The starting design is a 119-residue nanobody that sits against the strands of the NinG protein from Chryseobacterium, with its CDR3 loop reaching over to the neighbouring helices.

Target sequence: MITAELRSKYKGRSIESLIDTLQKLVNAKVRKRDSKDGYFICISCDEMKPVQQMNAGHYFAKEFYKSVRFDLDNMHGQCVRCNKYLSANLIPYRSNLLLKIGEHRLRQLEQKAALKNFKFSRDFLIEQIEKYKHEKY

Starting nanobody: EVQLVESGGGLVQPGGSLTLSCAASGSTFSSNYMAWYRQAPGKKRELVAGINYRGAAYYMDSVKGRFTISRDNAKNSVYLQMNSLRAEDTAVYYCAAFTRASIPNGDYWGQGTLVTVSS

Numbering runs sequentially along each chain, not by an antibody scheme. The binder's Y33, F98 and I103 gather around target I41, while its L47 and Y58 cover target Y39 and M48. Several polar binder groups converge on target D46. All structures and binding effects here are computed predictions, not measurements.

The first variant makes the swap I103F in CDR3, where the isoleucine rests against target I41. The modelled interaction gets much stronger. The phenylalanine keeps that contact and extends to target S35, K36, Y39 and F40, suggesting that its broad ring fills space the isoleucine leaves empty. This variant becomes the current lead, on which further swaps are made.

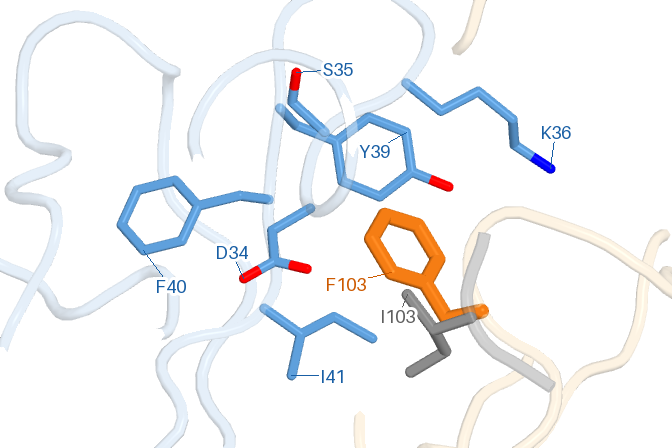
I103F beside target S35, K36 and Y39 to I41, with the old side chain gray, the new one orange and target residues blue. These views use one predicted model apiece and draw its polar contacts as dashes; a bond that most other predictions lack is treated as absent in the text.

Y58F removes the hydroxyl from a CDR2 tyrosine that lies across target Y39, M48, K49 and P50. Predicted binding is about the same, and the lead stays. Phenylalanine touches the same residues, so the ring probably does the work.

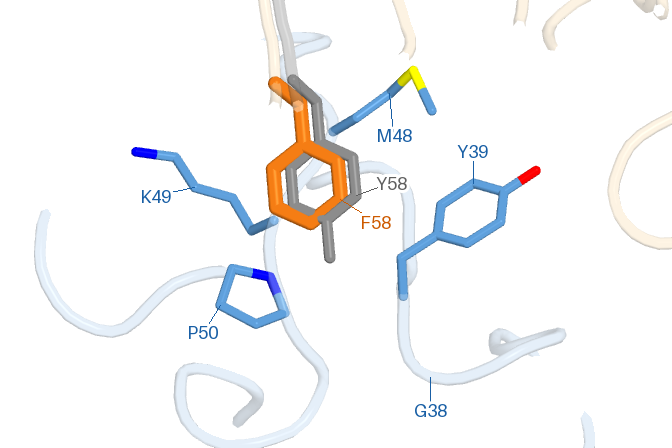
Y58F against target Y39, M48, K49 and P50.

Also in CDR2, Y53W replaces a tyrosine that touches and hydrogen-bonds to target D46. The modelled interaction hardly changes, and the swap is not kept. Tryptophan only grazes D46, which suggests that the original hydrogen bond adds little.

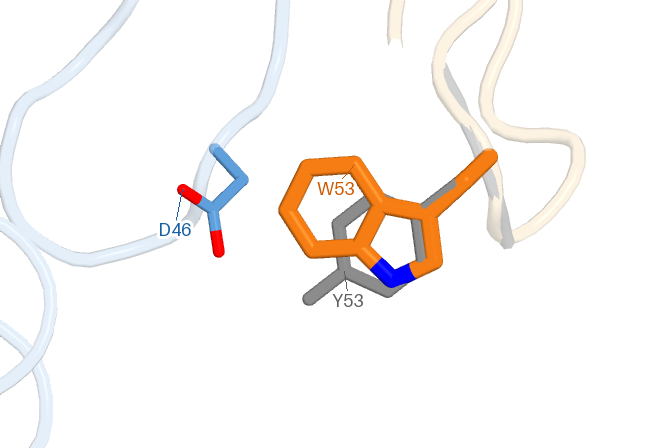
Y53W next to target D46.

Y58K puts a flexible, charged lysine in place of the ring spanning target Y39 and M48 to P50. This is predicted to impair binding severely. Lysine retains only M48 and P50, and the binder's framework Y37 loses its hydrogen bond to target D37. A slender chain is probably a poor cover for this largely nonpolar patch.

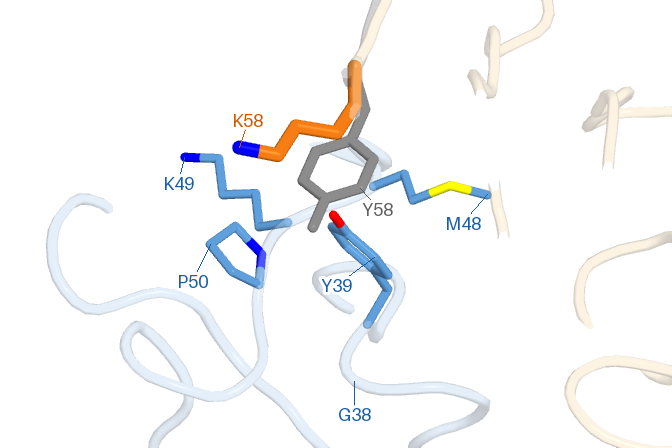
Y58K with target Y39, M48, K49 and P50.

Y53A trims the tyrosine beside target D46 down to a methyl group. Predicted binding holds steady, leaving the lead as it is. Alanine makes no lasting contact with the target, so a large side chain seems dispensable here.

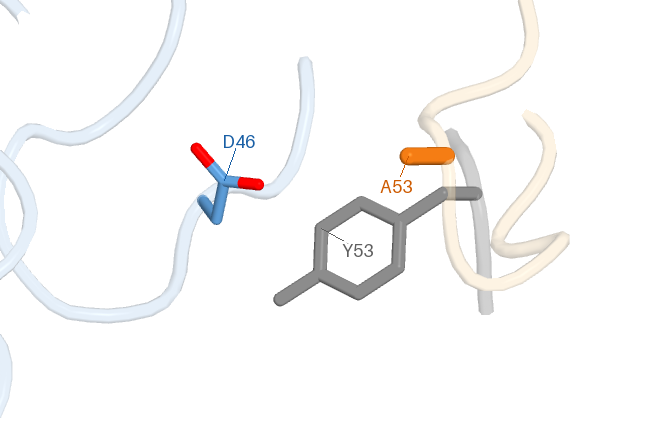
Y53A next to target D46.

N52R/Y58V changes both the asparagine that hydrogen-bonds to the backbone of target D46 and the ring over target Y39 and M48 to P50. The modelled interaction gets far weaker. Arginine forms a salt bridge with target E47, but valine misses K49 and P50, and binder Y37 loses its hydrogen bonds to the target. Losing the ring is a plausible cause, though the two swaps cannot be separated.

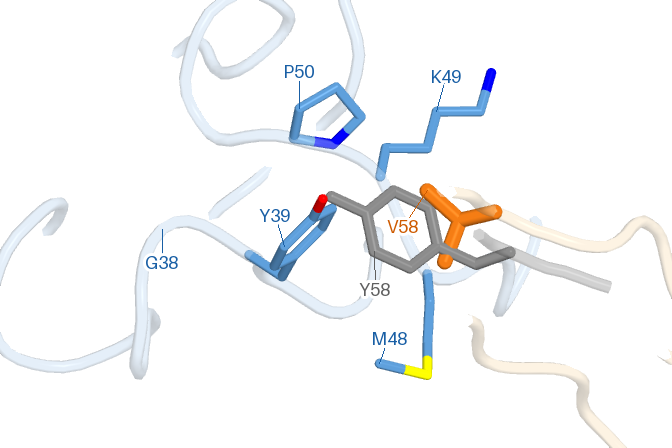
The Y58V swap with target Y39, M48, K49 and P50.

In CDR1, Y33F alters a tyrosine that touches target I41, D46 and M48 and hydrogen-bonds to both the side chain and backbone of D46. There is no clear change in predicted binding, so the lead keeps its tyrosine. Phenylalanine gives up those bonds but stays against I41 and D46, implying that the ring matters more than the hydroxyl.

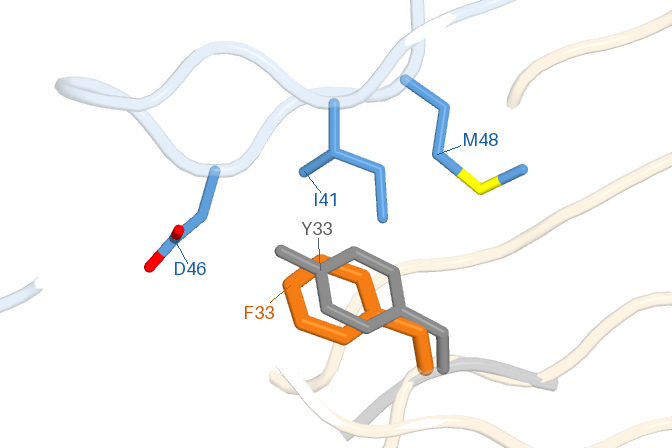
Y33F among target I41, D46 and M48.

Y33M/Y58H replaces two tyrosines, one by target I41 and D46, the other over target Y39 and M48 to P50. Together the swaps are predicted to impair binding greatly. Methionine still reaches I41 and D46, while histidine hydrogen-bonds to the M48 backbone but loses K49 and P50. Its smaller, more polar ring may suit the patch poorly, although either swap could be responsible.

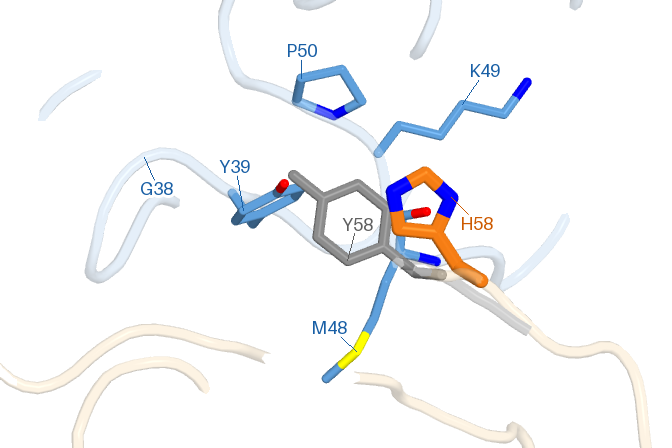
The Y58H swap with target Y39, M48, K49 and P50.

D107S removes the CDR3 aspartate that forms a salt bridge with target K36. The modelled interaction is essentially unchanged, and so is the lead. Serine has no steady partner on the target. The charge pair may be worth little, as is common when water competes for both groups.

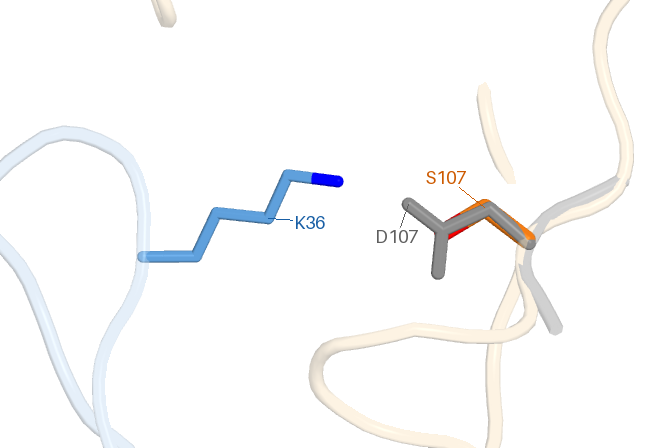
D107S near target K36.

Y33N/N52S shrinks two binder residues that hydrogen-bond to target D46, the tyrosine also touching target I41 and M48. Predicted binding falls sharply. Serine still bonds to D46, but the new asparagine only brushes I41, and binder R54 loses its salt bridge to D46. The missing ring is a likely cause, though this pair does not isolate it.

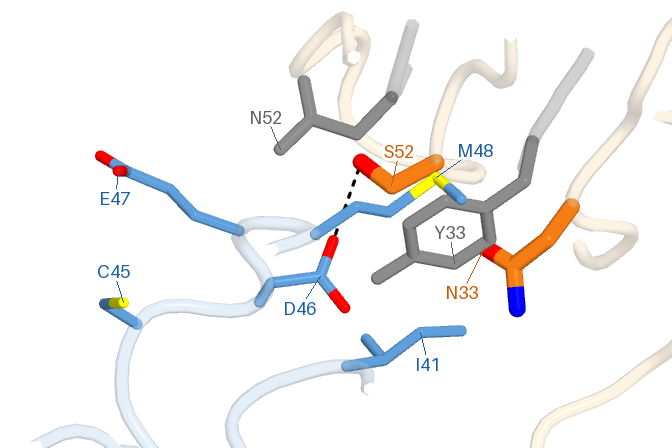
Y33N/N52S around target I41 and C45 to M48.

Y53P/R100I replaces the tyrosine at target D46 along with a CDR3 arginine. That arginine touches target I41, I43 and N96, hydrogen-bonds to the C42 backbone and forms a salt bridge with D46. The pair is predicted to improve binding and joins the current lead. Proline makes no steady contact, while isoleucine settles against target I41, N96 and L99. A compact nonpolar side chain may suit this spot better than a charged one, but neither swap is tested alone, and proline could help by shaping its loop.

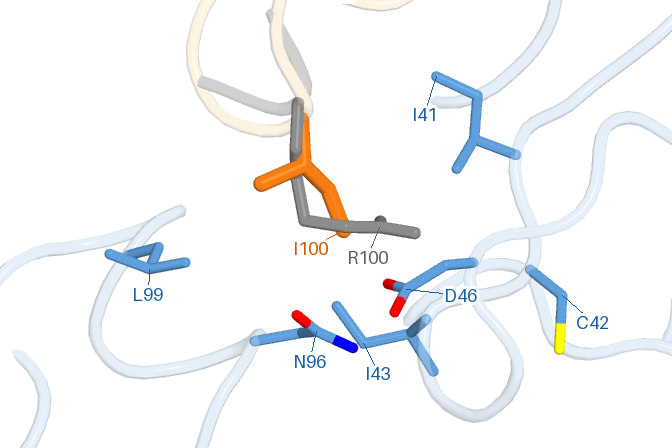
The R100I swap among target I41 to I43, D46, N96 and L99.

T28S/F103L changes a CDR1 threonine with no steady target contact and the ring that spans target S35, K36 and Y39 to I41. The modelled interaction gets weaker. Serine also stays clear of the target, and leucine reaches only K36 and I41. Reduced coverage at binder position 103 is the likelier explanation, though T28S may contribute.

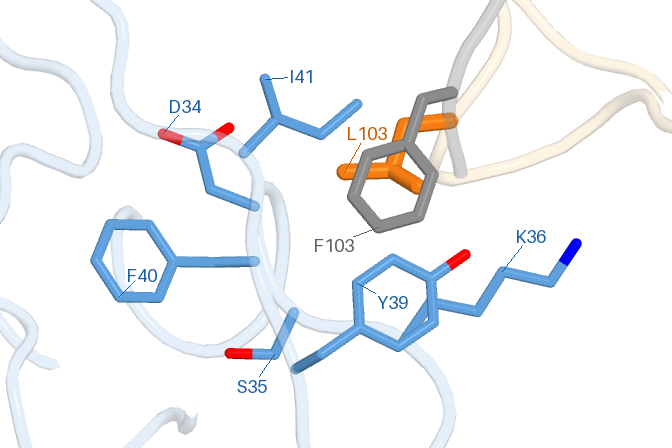
The F103L swap beside target S35, K36 and Y39 to I41.

F103I/G106F returns that same ring to isoleucine and puts a phenylalanine at a CDR3 glycine that has no lasting target contact. This combination is predicted to impair binding. Isoleucine touches just target D34 and I41, and the new phenylalanine finds no steady partner. An aromatic ring elsewhere in the loop apparently cannot stand in for one at 103.

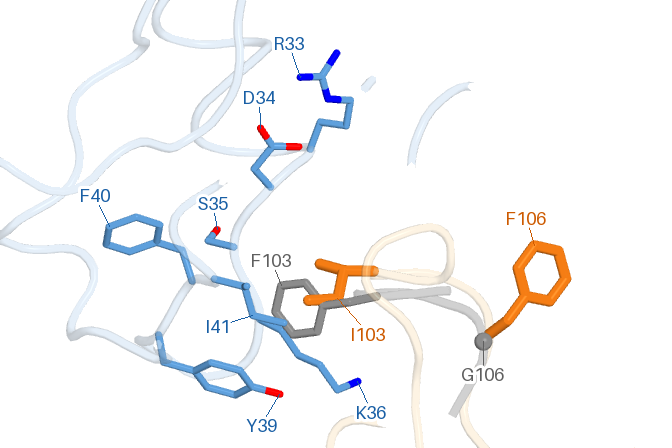
F103I/G106F with target R33 to K36 and Y39 to I41.

F103Y adds a hydroxyl to the ring lying against target S35, K36 and Y39 to I41. Predicted binding weakens. Tyrosine hydrogen-bonds to the backbones of K36 and Y39, but its close packing narrows to F40 and I41, and binder Y37 loses hold of target D37. Accommodating the hydroxyl may cost more in fit than the new bonds return.

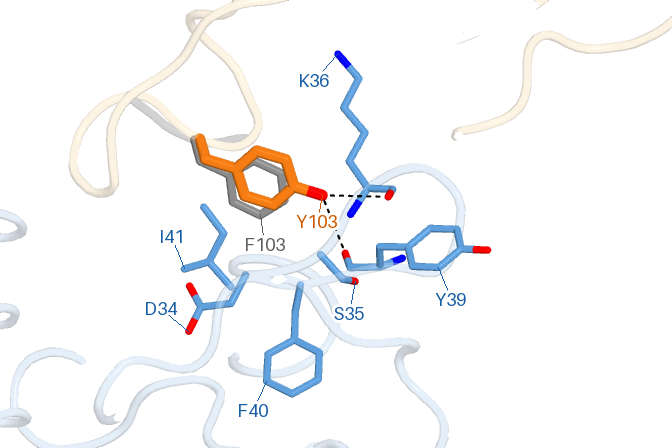
F103Y beside target S35, K36 and Y39 to I41.

Y33N, now on its own, replaces the ring that contacts target I41, D46 and M48. The modelled interaction becomes much weaker. Asparagine makes only glancing contact with D46, and binder Y37 and Y58 lose contacts too. Since phenylalanine is tolerated here in an earlier lead, the loss probably reflects missing nonpolar bulk.

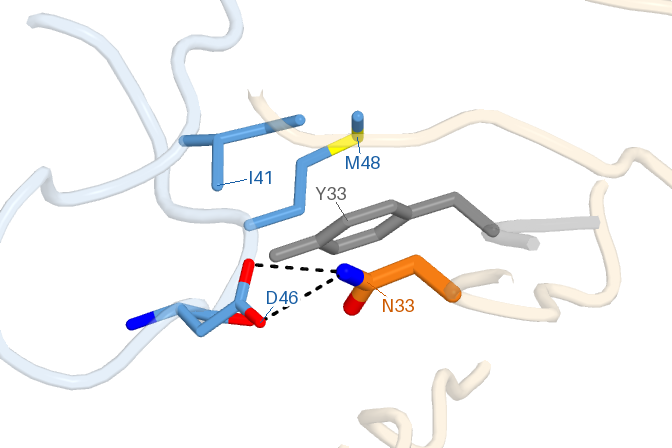
Y33N among target I41, D46 and M48.

D107I exchanges the aspartate paired with target K36 for a branched nonpolar residue. The swap is predicted to improve binding and is carried into the lead. Isoleucine leans on K36, plausibly along the hydrocarbon part of the lysine. Serine made no clear difference here in an earlier lead, so added packing is a likelier reason than removal of the charge.

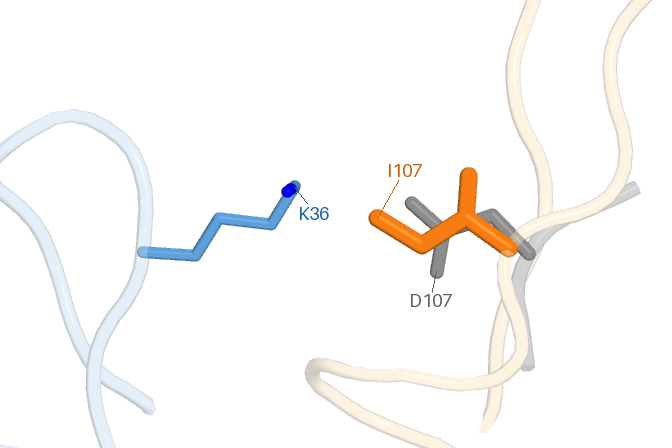
D107I near target K36.

The best design of the series is Y53P/R100I/I103F/D107I. Its interface is modelled with confidence, and its predicted binding is far stronger than that of the start.

Final nanobody: EVQLVESGGGLVQPGGSLTLSCAASGSTFSSNYMAWYRQAPGKKRELVAGINPRGAAYYMDSVKGRFTISRDNAKNSVYLQMNSLRAEDTAVYYCAAFTIASFPNGIYWGQGTLVTVSS

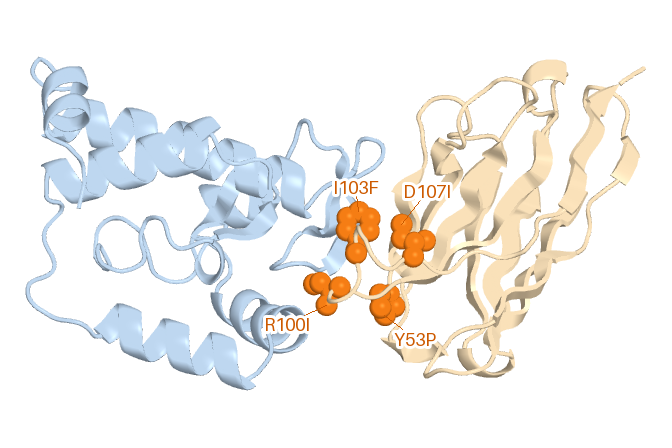
The final complex, with the target pale blue, the binder pale orange and the side chains that differ from the start as orange spheres.

Against this target, the predictions favor close nonpolar coverage of the surface around its Y39, I41 and M48, carried by aromatic rings at binder positions 33, 58 and 103. Tyrosine or phenylalanine serves at 33 and 58, while phenylalanine is the best of those tried at 103. Isoleucine is favored at 107 against target K36, and at 100, together with proline at 53, near target I41 and L99. Position 53 itself tolerates large and small residues. The binder's framework Y37 is never swapped, but its hydrogen bonds to target D37 or Y39 vanish in many weaker variants and look worth preserving.

The swaps to avoid are those that trade the key rings for smaller, polar or charged side chains, above all asparagine at 33 and lysine at 58, or that add a hydroxyl at 103. In these models, a new hydrogen bond or salt bridge does not make up for the loss of a well-seated ring.